# Mutating an antibody Fv against a Minwuia DUF167 protein

The target was a DUF167 domain-containing protein from unclassified Minwuia.

Target sequence: MLLHLHVSPGASRSRVEDWRTDPDGTQRLRVRVAAPPEKGKANRAVIRLLADVLNVAPRDIEVVRGEISRAKTVQIAGAEAELRRLLPPQPPSGAQ

Starting heavy and light chains, each numbered sequentially: VH: DVQLQESGPSLVKPSQTLSLTCSVTGDSVTSGEWSWIRKFPGNRLEYMGYVQDNGEVYYNPSLKSRISITRDTSKNQYYLDLNSVTTEDTATYYCANADPAYWGQGTLVTVSA VL: DIVLTQSPATLSVTPGNSVSLSCRASQSVTVDFHWYQQKSHESPRLLIKYVVNLHSGIPSRFSGSGSGTDFTLSINSVETEDFGMYFCQQPHDDPDTFGGGTKLEIK

Structure prediction before any mutation:
């Protein structure tokens, strides 16, 4: 499964926020992470948060786009329908 | 295995500062999130605040000017200071880590004249 | 602050029967929602994190469901060791808050 994210590092704690739609129509799940100051730790915090939320091993999650960007894409191993049921409900595309 | 143990006075007088220590074994206080949580008589839980691995703190706004959370990395301990206590601060105080998943045994602190 | 309202306040059950405990949030917490158990003279124990994910060492008779504002903890075939207090928690919005608890007691 590919999951598009908007990641806010430097938060007081890691949490799952709501979906937002970029100007190009891409829907991104907003997440906040308690990222330490060292490089790469924001990506590890994202992987740990998602592993906990999706009940998968950290090794099943890979940042495939946006390694140094707030707009990230992750690849997650597993059945997409099952994984999406564990996330907040995604709004219909183009509806509201 | 992470273990947490609270220590400090069981009785504090009104207007004084309540000071507690959490001793941590099995992990470093420089790793993760280290919290204080209290349980009032009547089973109400209140999340008081935490210190992160980078040293940044969060305090519950209900306690903001009265609370301080600090740590001593050389002793692997972290601390709660709660200023100007009243009888309404009588509670069981827990230190905790993670979500929190690991909790200390709790220590009852009574605020009484 | 997000208010978590647990119901019922007390639930009496005969061991072997199944129960469900409810927690309602005053606004959406998405999936940032946990369940805890506290037995007499013990510290709270994390049961379930992120609505559905059993914490390590928790028996499979515990399960969670819901999202947003309405959440349920289910215990299939209650055992005598399950009696005690159950609390929900949201870490979604500051400050973190807990529900008022449900006491599970023997009928």
């Amino acid at each position: 499964m590919l999951l598009h994210l908007h990641v806010s590092p430097g938060a007081s704690r890691s949490r799952v926020e709501d979906w937002r739609t970029d100007p190009d129509g891409t829907q991104r799940l907003r997440v906040r992470v308690a990222a330490p100051p060292e490089k790469g730790k924001a990506n590890r915090a994202v992987i740990r948060l998602l592993a906990d939320v999706l009940n998968v091993a950290p090794r099943d999650i890979e940042v495939v786009r946006g390694e140094i960007s707030r707009a990230k894409t992750v690849q997650i191993a597993g059945a997409e329908a099952e994984l999406r049921r564990l996330l907040p409900p995604q709004p219909p595309s183009g509806a509201q | 295995d992470v273990q947490l143990q609270e220590s400090g006075p069981s009785l504090v007088k009104p207007s004084q500062t309540l000071s507690l220590t959490c001793s941590v074994t099995g992990d470093s206080v420089t790793s993760g999130e280290w919290s204080w949580i209290r349980k009032f008589p009547g089973n109400r839980l209140e999340y008081m605040g935490y210190v992160q691995d980078n040293g940044e703190v969060y305090y519950n706004p209900s306690l903001k000017s009265r609370i301080s959370i600090t740590r001593d990395t050389s002793k692997n301990q972290y601390y709660l200071d709660l200023n100007s206590v009243t009888t309404e601060d009588t509670a069981t105080y827990y230190c905790a880590n993670a979500d929190p998943a690991y909790w200390g045994q709790g220590t009852l602190v009574t605020v009484s004249a | 602050d997000i208010v978590l309202t647990q119901s019922p306040a007390t639930l009496s059950v005969t061991p072997g029967n199944s129960v469900s405990l409810s927690c309602r949030a005053s606004q959406s917490v998405t999936v940032d929602f946990h369940w805890y158990q506290q037995k007499s003279h013990e510290s709270p124990r994390l049961l379930i994190k992120y609505v559905v994910n059993l914490h390590s060492g928790i028996p499979s008779r515990f399960s969670g469901s819901g999202s947003g504002t309405d959440f349920t903890l289910s215990i299939n075939s209650v055992e005598t060791e399950d009696f005690g207090m159950y609390f929900c928690q949201q870490p979604h919005d500051d400050p973190d808050t807990f529900g008022g608890g449900t006491k599970l007691e023997i009928k």

Every structure and binding outcome here was predicted from a computed model of the interface, and none was measured.

## Light p.Lys49Arg/p.Tyr50Glu

The first candidate changed two neighbours in the light chain. Framework Lys49 had formed a salt bridge with target Asp52, while Tyr50, in CDR-L2, had rested against target Leu49, Asp52 and Val53.

Predicted binding was far weaker than for the starting design, and no reliable pose emerged. Arginine preserved the positive charge, so suspicion fell on the glutamate, which replaced an aromatic ring with an acid beside an acidic target residue. The pair could not separate the two effects.

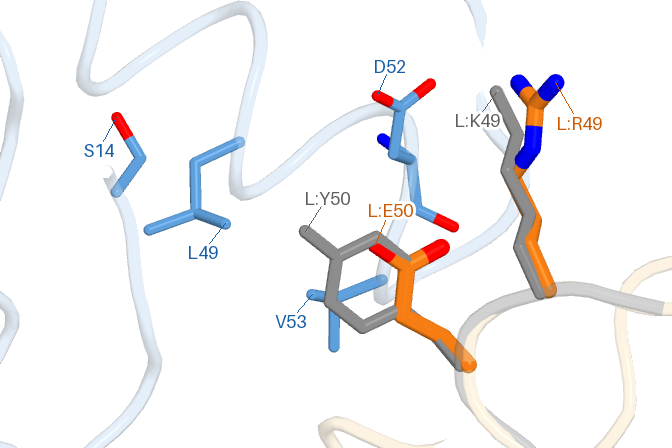
Light p.Lys49Arg/p.Tyr50Glu overlaid on the earlier pose, with old side chains gray, new ones orange, and target Leu49, Asp52 and Val53 blue. These views use one predicted model apiece and draw its polar contacts as dashes; the text goes by what most predictions agree on, which may be fewer bonds.

## Light p.Tyr50His

Back on the starting design, histidine alone replaced light Tyr50, the ring lying against the target's helical Leu49, Asp52 and Val53.

This also made predicted binding much weaker, and the complex could not be placed with confidence. Histidine is aromatic but smaller and more polar, so it probably covered the hydrophobic leucine and valine less well.

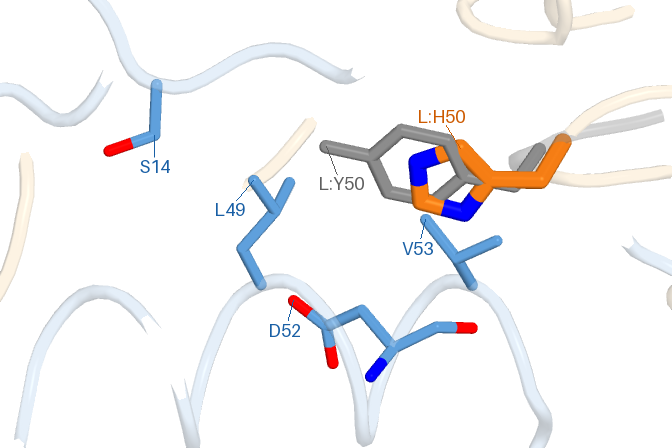
Light p.Tyr50His beside target Leu49, Asp52 and Val53.

## Light p.Asp96Tyr

In CDR-L3, light Asp96 had made a salt bridge with target Arg13. This candidate put tyrosine there.

The result was far weaker predicted binding, with no dependable pose to inspect. Two explanations were plausible: the arginine had lost a charged partner, or the large ring did not fit.

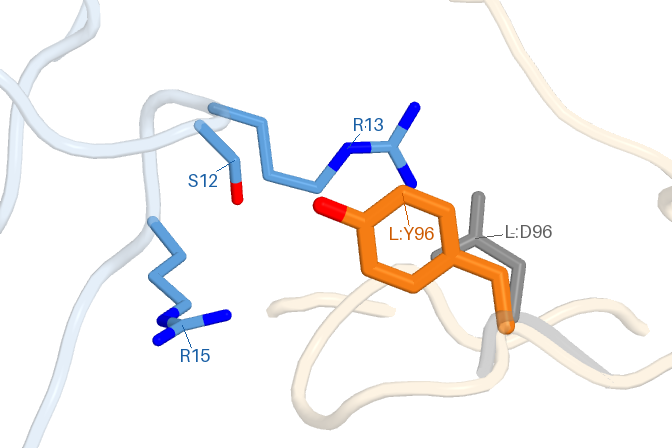
Light p.Asp96Tyr overlaid on the earlier pose, near target Ser12, Arg13 and Arg15.

## Light p.Thr30Asn/p.Asn53Met

Light Thr30, in CDR-L1, had hydrogen-bonded to the backbone of target Val16 and touched target Glu17 and Pro88. Light Asn53, in CDR-L2, had bonded to the target backbone at Asp52 and Val53 and lain against target Asn55.

With both replaced, predicted binding became much weaker and the pose uncertain. Methionine could not reproduce the amide's hydrogen bonds, and asparagine had a different reach from threonine, so either mutation could have been responsible.

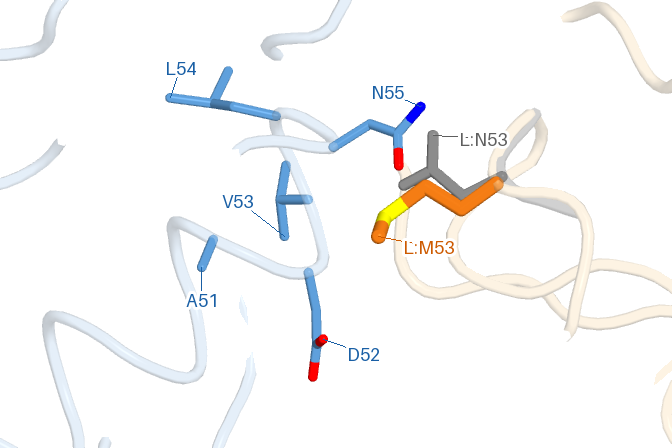
Light p.Asn53Met overlaid on the earlier pose, near target Asp52, Val53 and Asn55.

## Light p.Asp32Asn

Next came a change from acid to amide in CDR-L1. Light Asp32 had sat against target Arg15 and Val16, with a hydrogen bond to the valine's backbone.

Predicted binding was stronger, and this candidate became the running best. Light Asn32 kept the hydrogen bond and the arginine contact, although its packing against the valine lapsed. A neutral amide may have been cheaper to bury against the target strand than a carboxylate that had formed no salt bridge.

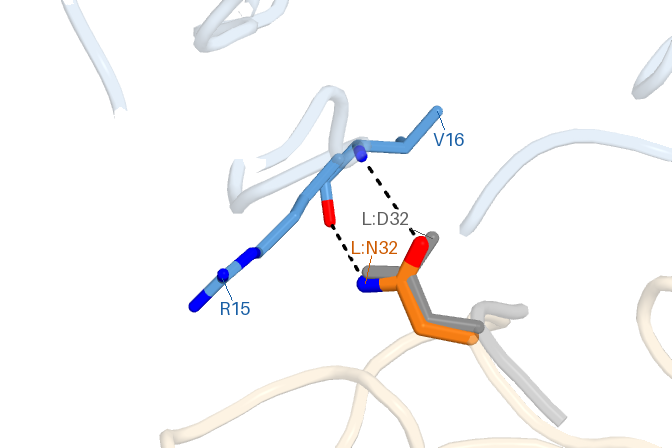
Light p.Asp32Asn beside target Arg15 and Val16.

## Light p.Asp96Ser

On the new running best, light Asp96, still paired with target Arg13, became serine.

Predicted binding stayed about the same, and the mutation was not kept. Serine hardly reached the arginine, so this salt bridge appeared dispensable, perhaps because heavy Glu33 offered another acidic partner. That made bulk the likelier explanation for the earlier tyrosine result.

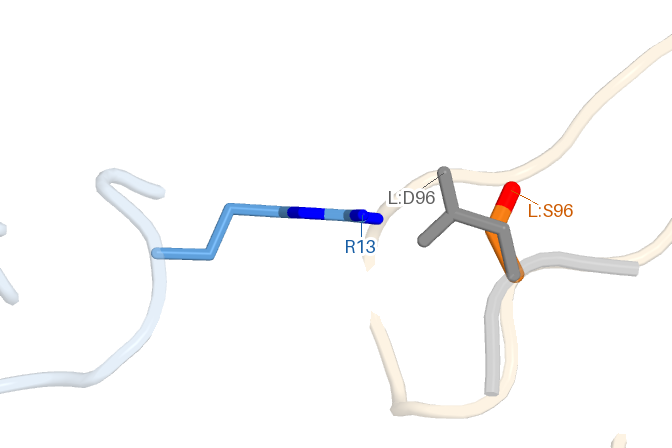
Light p.Asp96Ser beside target Arg13.

## Light p.Thr30Gln/p.Asp96Tyr

This candidate lengthened light Thr30, which had contacted target Glu17 and the backbone of target Val16. It also put tyrosine in place of light Asp96, the partner of target Arg13.

Binding was predicted to be far weaker, and the model settled on no trustworthy arrangement. Because the tyrosine alone had already done the same on the starting design, little could be learned about the glutamine.

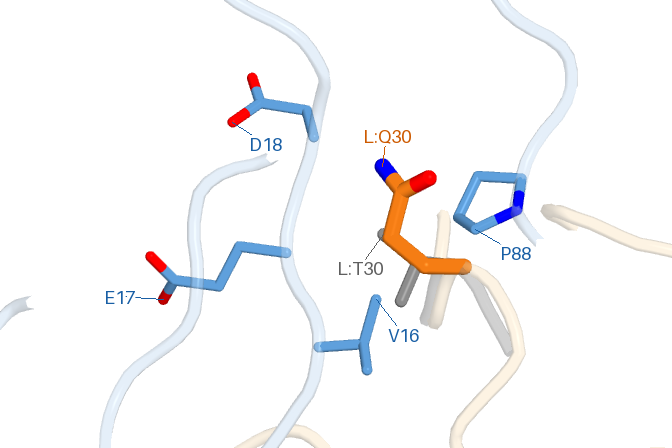
Light p.Thr30Gln among target Val16, Glu17, Asp18 and Pro88.

## Light p.Asn32Met/p.Pro91Ile

Two hydrophobic side chains went in together. Light Asn32 had touched target Arg15 and bonded to the target backbone at Val16, whereas light Pro91, in CDR-L3, had only grazed target Arg13 and Arg15.

Predicted binding was essentially unchanged, so the running best stood. Methionine traded the hydrogen bond for packing against target Arg15 and Val16, and isoleucine remained peripheral. Light Tyr50 gained a hydrogen bond to target Asp52, while light Val31 and Val52 lost contact with target Val16 and Leu86, respectively. Gains and losses may have cancelled.

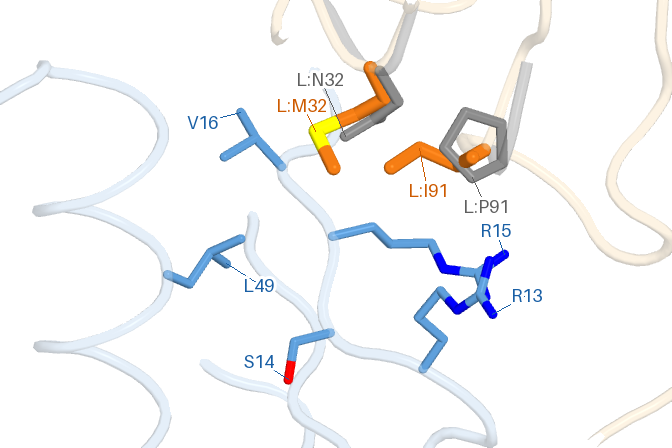
Light p.Asn32Met/p.Pro91Ile near target Arg13, Arg15, Val16 and Leu49.

## Light p.Lys49Phe/p.Asp94Asn

Both mutations here removed a charge. Light Lys49 had formed a salt bridge with target Asp52. Light Asp94, in CDR-L3, had formed one with target Arg15 and hydrogen-bonded to target Ser12.

The pair gave weaker predicted binding. Phenylalanine lay against the target aspartate without balancing its charge, and asparagine made no lasting contact. At least one of these polar interactions probably mattered, though which one remained open.

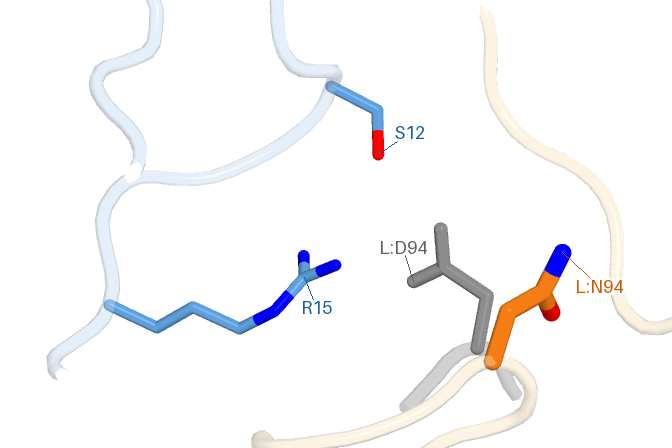
Light p.Asp94Asn beside target Ser12 and Arg15.

## Light p.Thr30His

Light Thr30 was then changed by itself. In the running best, it had bonded to the backbone of target Val16 and leaned on target Glu17.

Histidine made predicted binding far weaker. Its ring touched target Glu17 and Asp18, but the backbone bond was gone. Light Asn53 also lost its contacts with target Asn55 and the backbone of target Asp52, although light Tyr50 gained a bond to that aspartate. The compact threonine probably helped seat the light chain in a way the larger ring could not.

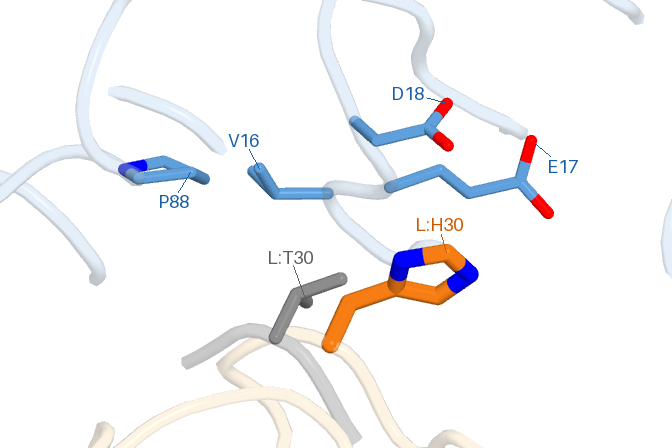
Light p.Thr30His among target Val16, Glu17, Asp18 and Pro88.

## Light p.Pro91Ser

Serine replaced light Pro91, which had only brushed target Arg13 and Arg15.

No real change in predicted binding followed, and proline stayed. Serine was just as marginal a contact. Elsewhere, heavy Glu33 lost its salt bridge with target Arg13, while heavy Asp99 no longer sat close to the like-charged target Asp52. A lost attraction may have been offset by a relieved repulsion.

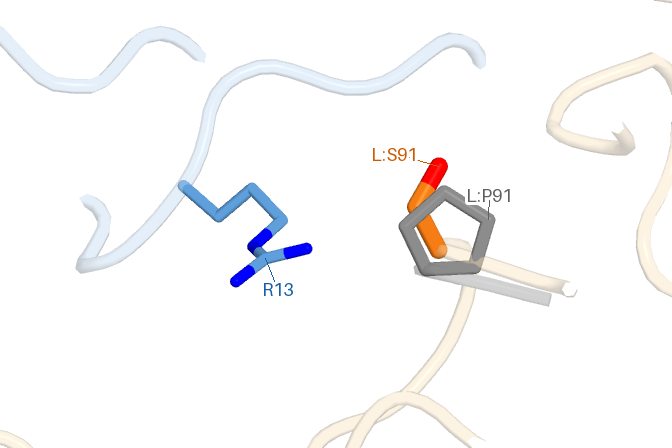
Light p.Pro91Ser beside target Arg13.

## Light p.Asn32Asp/p.Tyr50Leu

This candidate returned light Asn32, beside target Arg15 and bonded to the target backbone at Val16, to aspartate. Leucine meanwhile replaced light Tyr50, which had covered target Asp52 and Val53.

Predicted binding came out much weaker, without a credible pose. The reversion undid an earlier gain, and leucine may have been a poor substitute for a broad, flat ring. Their shares were unknown, but every candidate lacking light Tyr50 had fared badly.

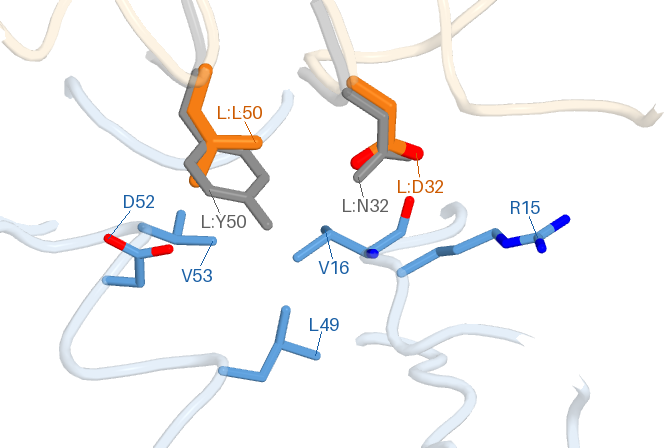
Light p.Asn32Asp/p.Tyr50Leu overlaid on the earlier pose, near target Arg15, Val16, Asp52 and Val53.

## Light p.Val52Lys/p.His92Tyr

Light Val52, in CDR-L2, had touched target Leu86, and light His92, in CDR-L3, had bonded through its own backbone to target Arg15. They became lysine and tyrosine.

Together they gave stronger predicted binding, and both entered the running best. Lysine kept the leucine contact and reached the backbone of target Arg85 with a hydrogen bond. Tyrosine preserved the backbone bond and added packing against target Glu17. Each extended the interface, so either or both could have helped.

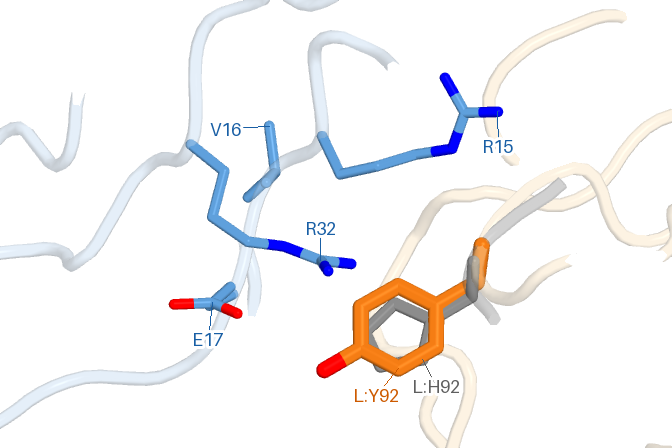
Light p.His92Tyr near target Arg15, Val16, Glu17 and Arg32.

## Light p.Pro95Ile

Isoleucine next replaced light Pro95, a CDR-L3 residue that had made no persistent contact with the target.

Binding was predicted to be stronger, and the mutation was carried forward. Isoleucine made no persistent contact either, so the contacts did not explain the gain. Removing proline's backbone constraint may have let the loop sit more comfortably.

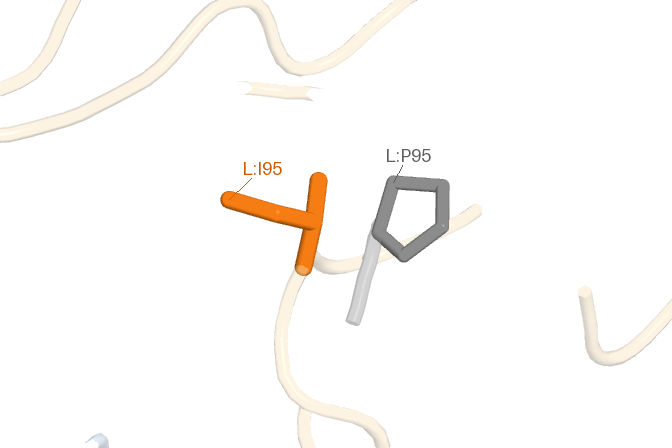
Light p.Pro95Ile, with no target residue near enough to draw.

## Light p.Pro91Ser

Serine was tried again at light Pro91, now within the altered CDR-L3, where the proline had only skimmed target Arg13.

Predicted binding held roughly level, and the running best was retained. Serine made glancing contact with target Arg13 and Arg15, and light Ser67 lost its contact with target Pro89. With proline, serine and, in a pair, isoleucine behaving alike, this side chain seemed to matter little.

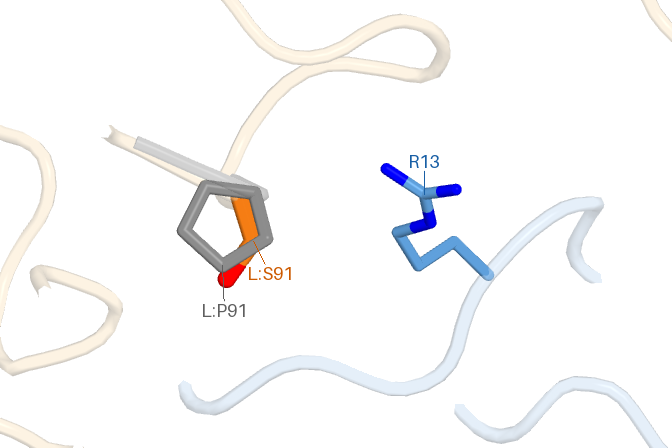
Light p.Pro91Ser next to target Arg13.

## Heavy p.Gln52Arg/p.Ala98Glu

In the heavy chain, Gln52 of CDR-H2 had hydrogen-bonded to the backbone of target Ser12, while Ala98 of CDR-H3 had lacked any stable target contact. Both became charged residues.

Stronger predicted binding made this candidate the running best. Arginine bonded to the target backbone at Ala11 and Ala34 and rested against the latter, while glutamate found no stable target partner. Heavy Glu33 gained packing against target Arg13, and the backbones of light Asp93 and Asp94 gained bonds to that same residue. The new arginine's reach was a plausible cause, but an indirect effect of the glutamate could not be excluded.

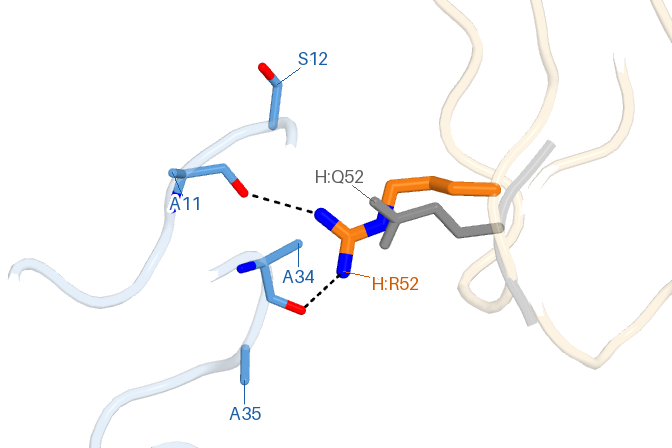
Heavy p.Gln52Arg near target Ala11, Ser12, Ala34 and Ala35.

## Light p.Asn32Met

Methionine, this time alone, replaced light Asn32, which had been hydrogen-bonded to the backbone of target Val16.

Predicted binding was neither clearly stronger nor weaker, and asparagine stayed. Methionine nestled against target Arg15 and Val16. Among other shifts, light Tyr50 gained a hydrogen bond, while heavy Arg52 and light Asn53 each lost one. Since both neutral residues served similarly, the earlier gain at this position probably came from removing the charge.

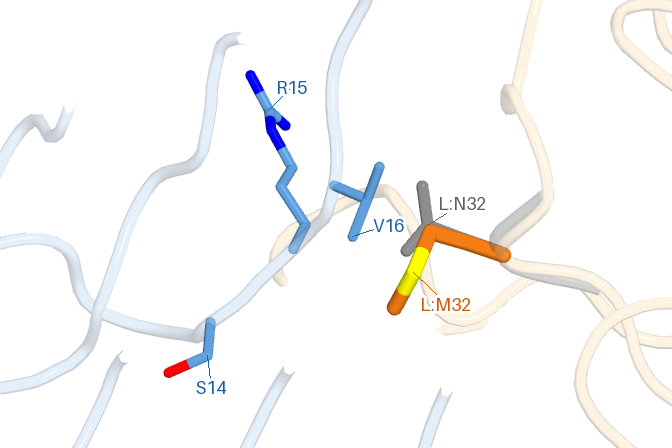
Light p.Asn32Met beside target Ser14, Arg15 and Val16.

## Heavy p.Arg52His/light p.Asp93Leu

Heavy Arg52 had bridged the target backbone at Ala11 and Ala34, and light Asp93 had used its own backbone to bond with target Arg13 and Arg15. They became histidine and leucine.

This left predicted binding weaker, and neither mutation was kept. Histidine retained only the bond to target Ala34, and leucine scarcely met target Arg15. Target Arg13 also lost its packing with heavy Glu33 and its bond to the backbone of light Asp94. Shorter reach, a disturbed CDR-L3, or both could have accounted for the loss.

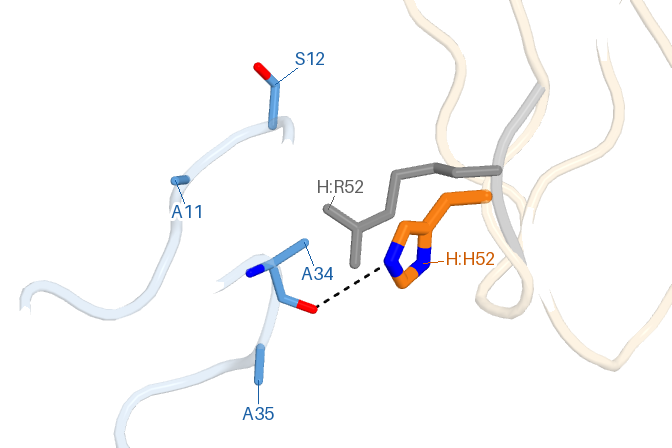
Heavy p.Arg52His near target Ala11, Ser12, Ala34 and Ala35.

## Heavy p.Gln52Arg/p.Ala98Glu with light p.Asp32Asn/p.Val52Lys/p.His92Tyr/p.Pro95Ile

The best design overall carried these six mutations. Its predicted binding was far stronger than that of the starting design, and its interface was modelled with confidence.

Final sequences: VH: DVQLQESGPSLVKPSQTLSLTCSVTGDSVTSGEWSWIRKFPGNRLEYMGYVRDNGEVYYNPSLKSRISITRDTSKNQYYLDLNSVTTEDTATYYCANEDPAYWGQGTLVTVSA VL: DIVLTQSPATLSVTPGNSVSLSCRASQSVTVNFHWYQQKSHESPRLLIKYVKNLHSGIPSRFSGSGSGTDFTLSINSVETEDFGMYFCQQPYDDIDTFGGGTKLEIK

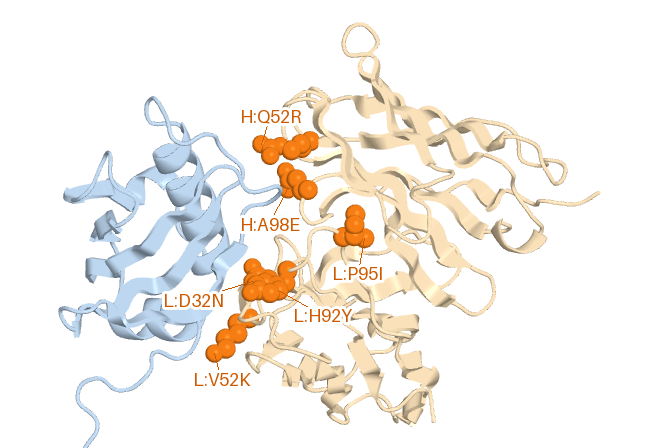
The whole final complex, with the target pale blue, the binder pale orange and side chains that differ from the start as orange spheres.

So what did this target want? Around its Arg13 and Arg15, the predictions favored acidic and hydrogen-bonding partners. Heavy Glu33, Tyr47 and Tyr50 met the first arginine, light Asp94 paired with the second, and the CDR-L3 backbone engaged both. At target Val16, they favored a compact threonine at light 30 and a neutral asparagine or methionine at light 32.

At the target helix bearing Asp52 and Val53, the favored arrangement was the broad ring of light Tyr50, flanked by the positive light Lys49 and the amide of light Asn53. Long basic side chains at heavy 52 and light 52 reached further target backbone, though their gains came jointly with heavy Glu98 and light Tyr92, respectively. Light Ile95 helped without a steady contact.

The predictions argued against replacing light Tyr50 or Thr30, leaving an acid at light 32, putting a bulky ring at light 96, or removing the charges of light Lys49 and Asp94 together.